# Tuning an antibody against a Lentzea N-acetyltransferase

The starting design is an antibody Fv lying across the strands of an N-acetyltransferase from Lentzea, or possibly one domain of it.

Target: MGFMRITNNEAESRYEAHEDDELVGFLDYRRVGESVLLVHTESLREGRGIGSKLAEFALHDLENDKVTVTCPFVKRYLEKHPDPRVTVR

Starting design: VH: EVQLQQSGPELVKPGASVKISCKASGYTFNKFQMNWVKQSHGKSLEWIGNIDLRYAFASYNQKFKGKATLTVDKSSTTAYMELRSLTSEDSAVYYCTRLVSQQTPEDYWGQGTTLTVSS VL: DIVMTQSHKFMSTSVGDRVSITCKASQDIFNFLAWYQQKPGQSPKLLIYSASNRYTGVPDRFTGSGSGTDFTFTISSVQAEDLAVYYCQQSLTYLYTFGGGTKLEIK

Co-folded model of the target and the binder:
């Protein structure tokens, strides 16, 4: 059992979740002008909270950016954790 | 310079499995993903999935789950795609490739592996 | 899935002509679109990325335009070696999808 670490892999345009140096999930983003689009979430094991932790971290990390969400998982996350500055499409 | 070299053509019977290899050279192993693409005769290109070469983390097109299995041998920087329960619909040219994204506008494709499934 | 539609499967032209190939996305993909050329017996080759940027070494006669859902690929003066199938591909999502292809035939 390892600690989950979330980092921003800017070269691959995704937030990555690792446990014991193994990739266990990611949240893809795209930059368009001054906006950041959150587009896709993938996790190795559903039901482990990986996707929610990725969403939480990303939205905090991007608190000063214009954020648009098209990712279905992050849309569901925002239903439970509203963030009025984020555009949902 | 990145080069992707695929294994040679395969002629197989229905119901069999095949494993196609793609050896990457010059590729930055811990920064890139390997994509697999199918091109049936006279048809467009279909994305099968990708695998992270460093972490062996595979992601699949839902259409190919159960058909394709992606693996990687990190020591030889070789990606593999296994196709199981082959039918004539699996006859195609298969490519390994680094598909373009906004962040990595590089154009590397293997030479293709022709798979013929014949009864 | 994001469906990419190329409305013309075949187009016939002559050397020196201007030709345009269209691609429509089923939803807004911003500028996350690439154009590939595939000559007979060869692997696809990238021509345009980010809707309008020419890849390294691609001749100036190849251009791309558009954003959102409607995209156009143009060859300003067709050459004999441009005989190929041209594909659009969206890269907004990890589930990449391609258009059906447009075969350019040179008279």
């Amino acid at each position: 059992m390892g600690f989950m670490r979330i980092t921003n892999n800017e070269a691959e345009s995704r937030y990555e979740a690792h446990e014991d140096d193994e990739l266990v999930g990611f949240l893809d983003y795209r930059r368009v002008g001054e906006s950041v689009l959150l587009v896709h979430t993938e996790s190795l094991r559903e039901g482990r909270g990986i996707g929610s932790k990725l969403a939480e971290f990303a939205l905090h990390d991007l608190e000063n950016d214009k954020v648009t969400v098209t990712c279905p998982f992050v849309k569901r996350y925002l239903e439970k954790h509203p963030d009025p500055r984020v555009t949902v499409r | 310079e990145v080069q992707l070299q695929q294994s040679g053509p395969e002629l197989v019977k229905p119901g069999a499995s095949v494993k196609i290899s793609c050896k990457a050279s010059g590729y930055t192993f811990n920064k890139f993903q390997m994509n697999w693409v199918k091109q049936s005769h006279g048809k467009s290109l279909e994305w099968i999935g990708n695998i992270d070469l460093r972490y062996a983390f595979a992601s699949y097109n839902q259409k190919f789950k159960g058909k394709a299995t992606l693996t990687v041998d990190k020591s030889s920087t070789t990606a593999y795609m296994e196709l199981r329960s082959l039918t004539s619909e699996d006859s195609a040219v298969y490519y390994c490739t680094r598909l373009v994204s906004q962040q990595t506008p590089e154009d590397y494709w293997g030479q293709g592996t022709t798979l013929t499934v014949s009864s | 899935d994001i469906v990419m539609t190329q409305s013309h499967k075949f187009m016939s032209t002559s050397v020196g002509d201007r030709v345009s190939i269209t691609c429509k996305a089923s939803q807004d993909i911003f500028n996350f679109l690439a154009w590939y050329q595939q000559k007979p017996g060869q692997s696809p080759k990238l021509l345009i990325y980010s809707a309008s940027n020419r890849y390294t070494g691609v001749p100036d006669r190849f251009t791309g335009s558009g954003s959102g859902t409607d995209f156009t690929f143009t060859i300003s003066s067709v050459q004999a070696e441009d005989l190929a199938v041209y594909y659009c591909q969206q890269s907004l999502t990890y589930l990449y999808t391609f258009g059906g292809g447009t075969k350019l035939e040179i008279k």

Numbering runs sequentially along each chain. H: and L: mark the antibody's heavy and light chains, and unprefixed residues belong to the target. All structures and binding outcomes here are computational predictions, and none has been measured.

In CDR-H2, H:Asp52 forms a salt bridge with Arg14, while H:Tyr55 and H:Phe57 cover the surface around Leu23. CDR-L1 rests on Arg30, Val32, Leu37 and Arg89, and CDR-L3 meets Arg30, Val39 and His40. Each step mutates the template, meaning the best design so far, and is compared with it.

## Step 1

H:Phe57 spreads over Leu23, Val24, Gly25, Phe26, Glu42 and Leu44, while H:Ser59 grazes Phe26 and Glu42. What do H:F57W and H:S59N do together?

Result: Predicted binding is much weaker. The tryptophan packs only against Leu23, the asparagine just brushes Phe26, and H:Asp52 ends up near the like-charged Glu16. The larger ring may fit poorly, though neither mutation is tested alone.

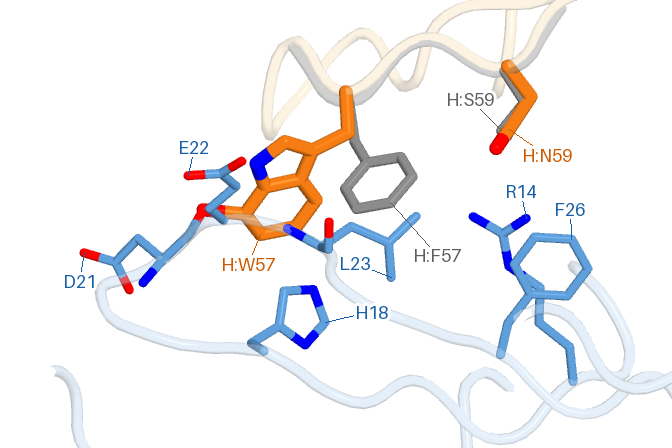
H:F57W and H:S59N near Leu23 and Phe26, with the old binder overlaid on the new pose, old side chains gray, new ones orange and target residues blue. Throughout, dashed lines are the polar contacts of just the one model drawn; some don't hold up in repeat predictions, and the text doesn't count them.

## Step 2

H:Asp52 pairs with Arg14. What happens with its uncharged counterpart, H:D52N?

Result: The predicted effect is strongly negative, and the antibody cannot be placed reliably. Asparagine keeps the size but cannot form a salt bridge, so the charge probably anchors this loop.

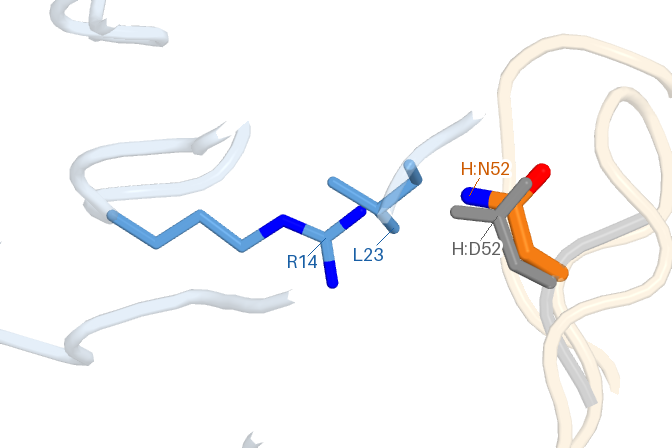
H:D52N overlaid on the template's pose, near Arg14 and Leu23.

## Step 3

L:Tyr94 lies against His40. How does L:Y94R fare?

Result: Predicted binding is stronger, and this becomes the template. The arginine packs against Phe26 and His40 and forms a salt bridge with the target's Asp28, which plausibly outweighs repulsion from nearby Arg14. H:Ser59 also gains a hydrogen bond to Glu42.

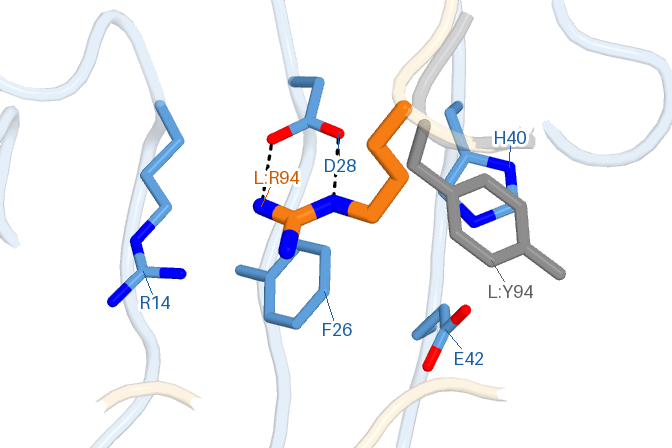
L:Y94R among Arg14, Phe26, Asp28 and His40.

## Step 4

H:Tyr55 hydrogen-bonds to His18 and rests on His18 and Leu23, while H:Ser59 bonds to Glu42. What follows from H:Y55D with H:S59D?

Result: The modelled interface deteriorates sharply, leaving no dependable pose. Losing the ring and bringing negative charge toward Glu42 could each contribute.

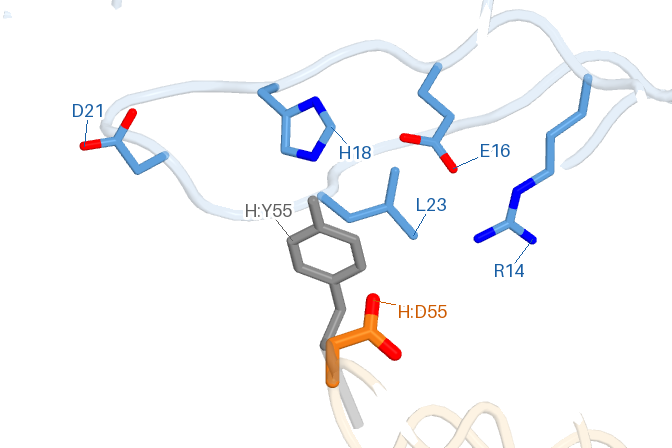
H:Y55D beside Glu16, His18, Asp21 and Leu23.

## Step 5

H:Ser101, in CDR-H3, has no lasting target contact. Does H:S101T make a difference?

Result: Predicted binding is essentially unchanged, so the template stays. Threonine makes no stable contact either, and its extra methyl group presumably has nothing to engage.

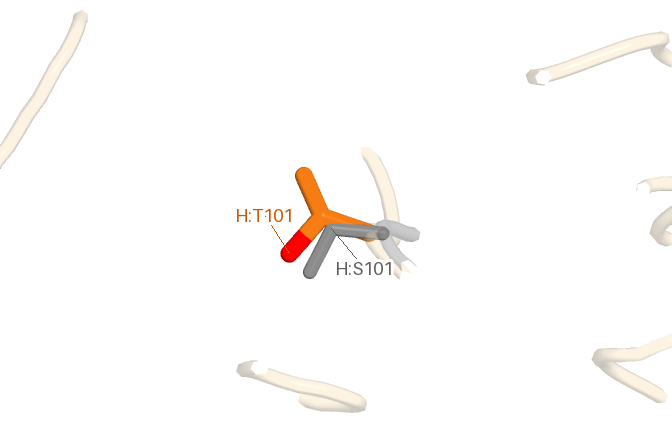
H:S101T, with no target residue close enough to draw.

## Step 6

L:Thr93 sits at the edge of contact with Arg30 and Val39. What is the effect of L:T93W?

Result: The mutation is predicted to impair binding severely. Tryptophan reaches Thr70 and L:Tyr96 gains a hydrogen bond to Arg30, but L:Leu92 loses Val39, H:Phe57 loses Val24 and H:Ser59 loses its bond to Glu42. Losses across both chains suggest that the bulky ring shifts the whole antibody.

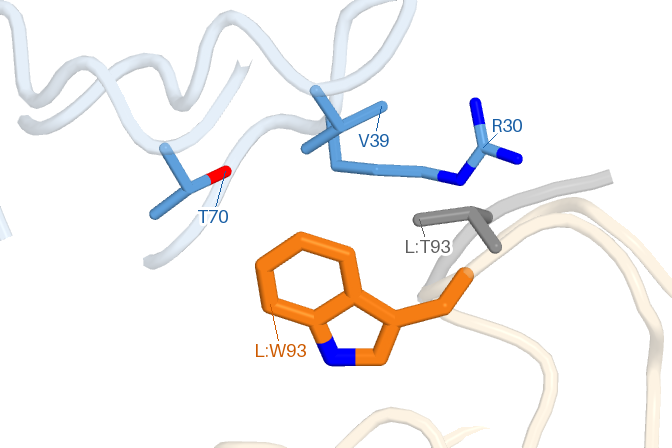
L:T93W with Arg30, Val39 and Thr70.

## Step 7

L:Leu95 packs against His40 in the template. What does L:L95P bring?

Result: The modelled interface improves, and the proline is carried forward. It makes no steady contact itself, yet L:Thr93 now hydrogen-bonds to the Val39 backbone, H:Gln33 bonds to Arg14 and H:Phe57 packs against Gly25. Proline restricts the backbone and may hold CDR-L3 in a suitable shape.

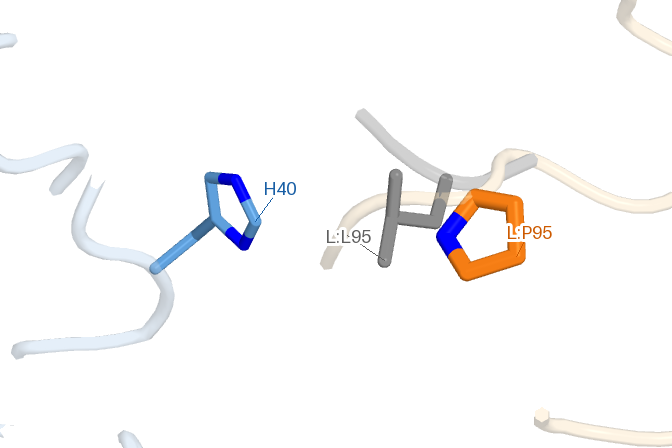
L:L95P near His40.

## Step 8

H:Tyr55 contacts His18 and Leu23, and H:Phe57 covers Leu23 through Phe26 and Glu42 through Leu44. How do H:Y55K and H:F57K compare?

Result: The predicted effect is negative. H:Lys55 keeps the packing and bonds to the Asp21 backbone instead of His18. H:Lys57 forms a salt bridge with Glu22 but retains only Leu23 and Leu44 from the old patch. These polar gains apparently cannot replace two flat rings.

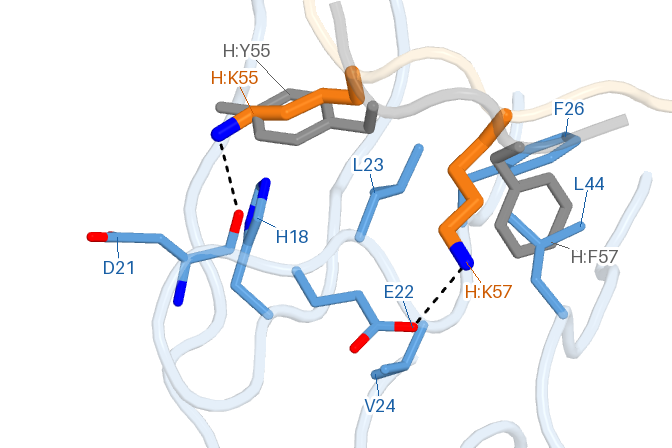
H:Y55K and H:F57K around His18, Asp21, Glu22 and Leu23.

## Step 9

H:Phe57 occupies that same patch, and L:Phe32 lies on Arg30 and Val32. What comes of combining H:F57D and L:F32L?

Result: Predicted binding weakens greatly. The leucine keeps both partners, whereas the aspartate holds only Leu23 and Leu44. A short, charged side chain on this largely nonpolar patch is the likelier cause, but the two effects are not separated.

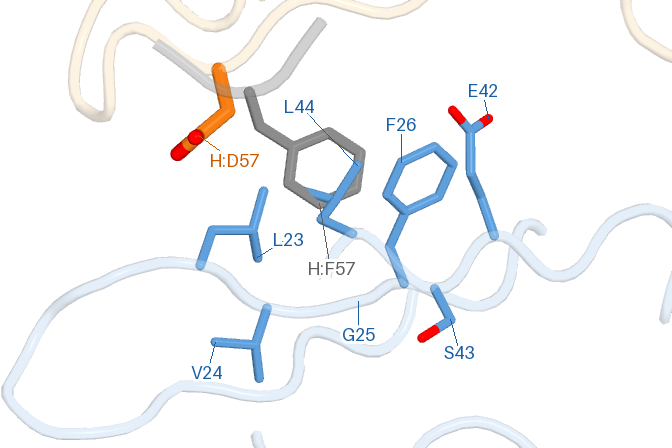
H:F57D with Leu23, Val24, Gly25, Phe26, Glu42 and Leu44.

## Step 10

H:Tyr55 both packs against and bonds to His18, and also touches Leu23. What does H:Y55R do alone?

Result: Arginine is predicted to impair binding. It retains both packing partners, but the hydrogen bond disappears and H:Phe57 slips off Gly25. A flexible, charged side chain may support this loop less well than a ring.

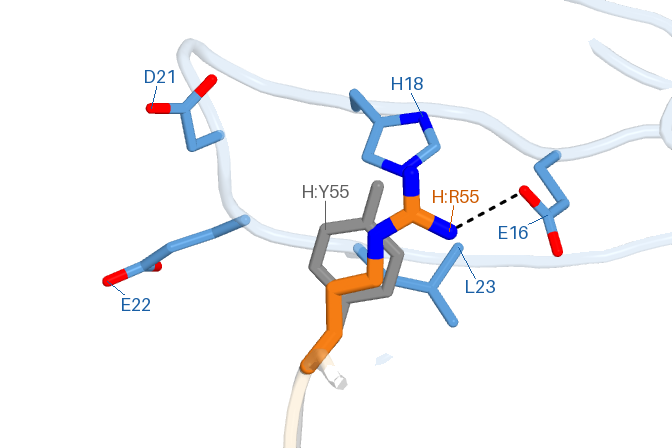
H:Y55R near His18, Glu22 and Leu23.

## Step 11

H:Tyr55 offers its hydroxyl to His18, and L:Phe30 rests on Val32 and Leu37. What happens with H:Y55F and L:F30Y?

Result: The predicted effect is neutral, and neither mutation is kept. Both rings retain their packing, although the bond to His18 is gone. Unless the effects cancel, the ring at H:55 seems to matter more than its hydroxyl.

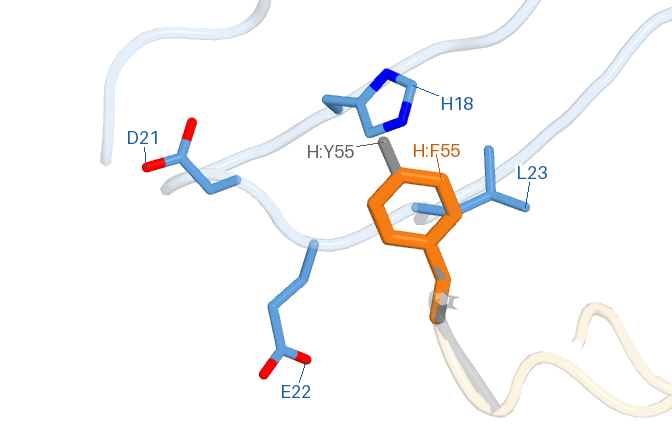
H:Y55F beside His18 and Leu23.

## Step 12

H:Tyr55 sits on His18 and Leu23, while H:Ser59 only skims Phe26 and Glu42. How does H:Y55R fare alongside H:S59R?

Result: The predicted effect is heavily negative, with no trustworthy placement. H:Y55R alone costs less on this template, so H:Arg59 appears to add damage, perhaps through crowding or repulsion from L:Arg94.

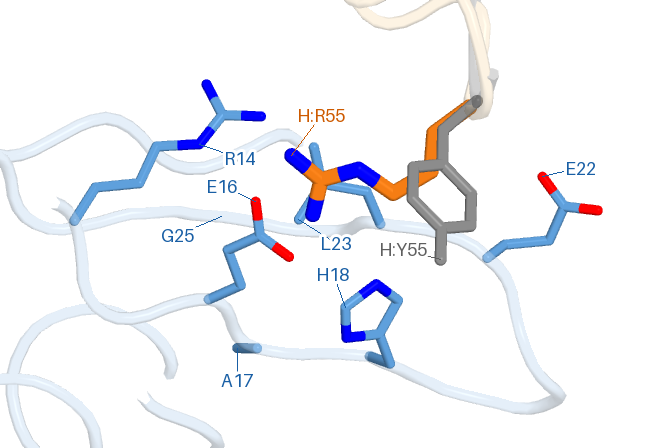
H:Y55R overlaid on the template's pose, near Glu16, His18 and Leu23.

## Step 13

L:Phe30 touches Val32 and Leu37. L:Arg94 packs against Phe26 and His40 and pairs with Asp28, close to Arg14. What do L:F30W and the reversion L:R94Y produce?

Result: The pair is predicted to improve binding and becomes the template. Tryptophan extends its packing to Thr68, Thr70 and Arg89. Tyrosine keeps Phe26 and His40, shedding both the salt bridge and the repulsion. H:Gln103 gains contacts with Ala11 and Ser13, while H:Gln33 loses its bond to Arg14. The broader ring is a plausible contributor, but the credit cannot be divided.

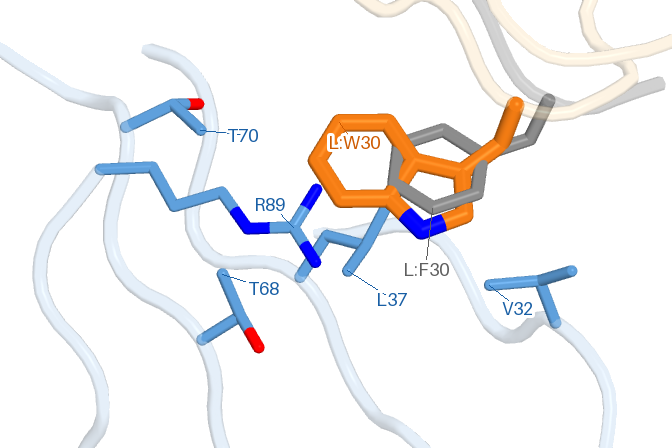
L:F30W with Val32, Leu37, Thr68, Thr70 and Arg89.

## Step 14

L:Trp30 spans Val32, Leu37, Thr68, Thr70 and Arg89. What is the effect of L:W30I?

Result: The modelled interface deteriorates markedly. Isoleucine reaches only Val32 and Leu37, H:Gln102 loses its packing on Arg31, and L:Tyr96 no longer bonds to Arg30. Hydrophobicity alone seems insufficient here without a broad, flat surface.

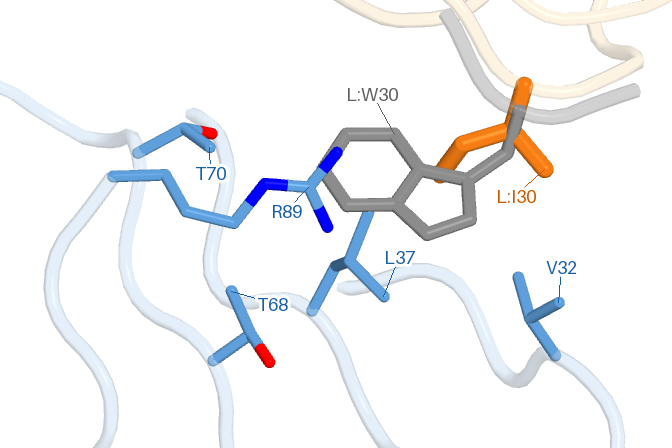
L:W30I with Val32, Leu37, Thr68, Thr70 and Arg89.

## Step 15

H:Ser59 contacts Glu42, while L:Leu92 packs against Val39 and makes a backbone hydrogen bond with Arg30. What follows from H:S59R with L:L92G?

Result: Predicted binding is far weaker, and the pose becomes uncertain. Glycine removes a packing side chain and may loosen CDR-L3, while arginine may again be too large. Either could be responsible.

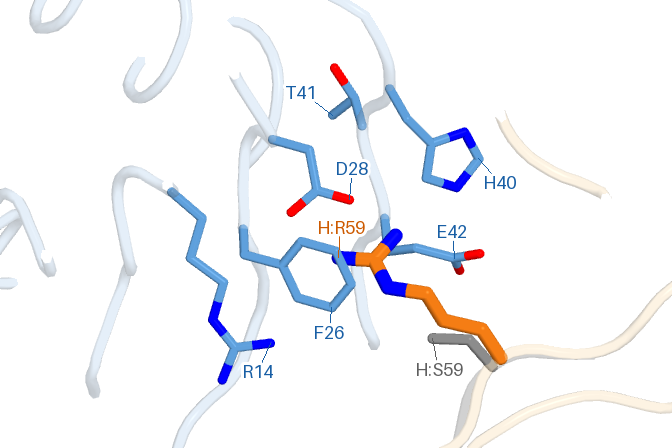
H:S59R overlaid on the template's pose, near Arg14, Phe26, His40 and Glu42.

## Step 16

H:Arg98 makes only glancing contact with Glu12. Does H:R98T matter?

Result: Predicted binding holds about level, and the template stands. Threonine has no persistent target contact, and some packing on Ala11, Arg31 and Thr68 is lost elsewhere. The arginine's charge probably contributes little.

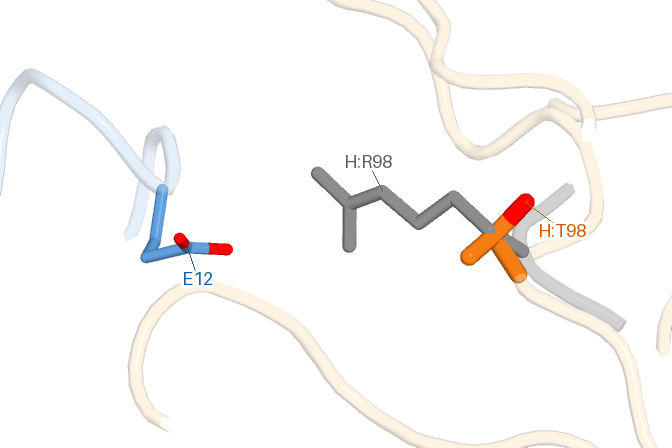
H:R98T near Glu12.

## Step 17

L:Tyr94 rests on Phe26 and His40. How does L:Y94N compare?

Result: The predicted effect is negligible, so tyrosine stays. Asparagine gives up Phe26 but packs against His40 and hydrogen-bonds to it, which may compensate. H:Gln102 loses contacts with Ser13, Arg30 and Arg31 at no evident cost.

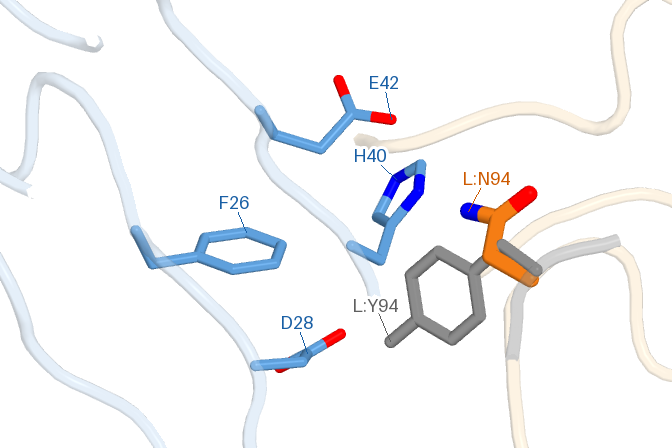
L:Y94N near Phe26 and His40.

## Step 18

H:Phe32, in CDR-H1, has no consistent target contact. What does H:F32H change?

Result: The modelled interface is neither better nor worse, and the mutation is not kept. Histidine just brushes Glu12, and H:Gln102 loses its packing on Arg31. The position seems peripheral.

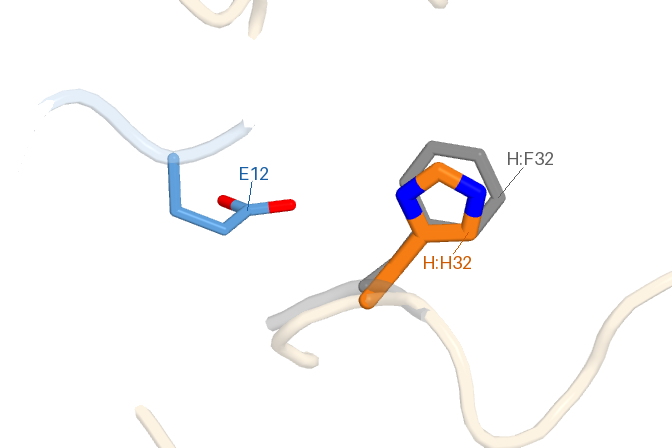
H:F32H near Glu12.

## The overall best design

The design from step 13 is the best, with a confidently modelled interface and much stronger predicted binding than the start. It differs by only L:F30W and L:L95P, since L:94 has returned to tyrosine.

Final design: VH: EVQLQQSGPELVKPGASVKISCKASGYTFNKFQMNWVKQSHGKSLEWIGNIDLRYAFASYNQKFKGKATLTVDKSSTTAYMELRSLTSEDSAVYYCTRLVSQQTPEDYWGQGTTLTVSS VL: DIVMTQSHKFMSTSVGDRVSITCKASQDIWNFLAWYQQKPGQSPKLLIYSASNRYTGVPDRFTGSGSGTDFTFTISSVQAEDLAVYYCQQSLTYPYTFGGGTKLEIK

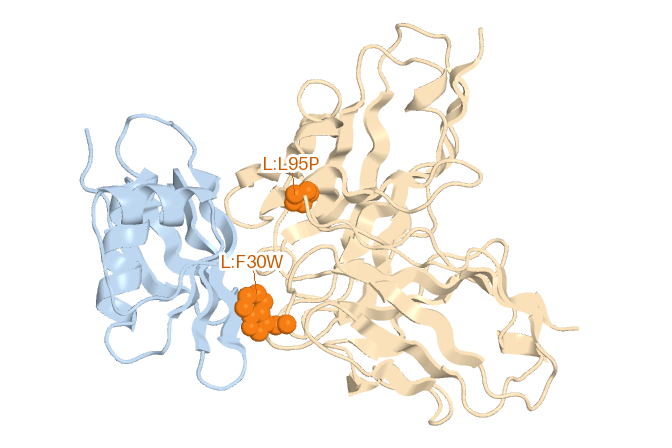
The whole final complex, with the target pale blue, the binder pale orange and the side chains changed by L:F30W and L:L95P as orange spheres.

## What this target wants

In the heavy chain, the predictions favor aspartate at H:52 to pair with Arg14, and an aromatic ring at H:55 against His18 and Leu23. They also favor keeping phenylalanine at H:57 over the Leu23 to Phe26 strand and a small serine at H:59, although these two are only ever mutated in pairs.

In the light chain, they favor tryptophan at L:30, reaching from Val32 and Leu37 to Arg89, and proline at L:95, probably for loop shape. L:Phe32, L:Leu92 and L:Thr93 supply contacts around Arg30 and Val39. L:94 is more permissive, engaging His40 with tyrosine, arginine or asparagine, while the substitutions tried at H:32, H:98 and H:101 matter little.

The predictions argue against neutralizing H:52, placing charges at H:55, H:57 or H:59, shrinking L:30 to isoleucine, or crowding L:93 with tryptophan.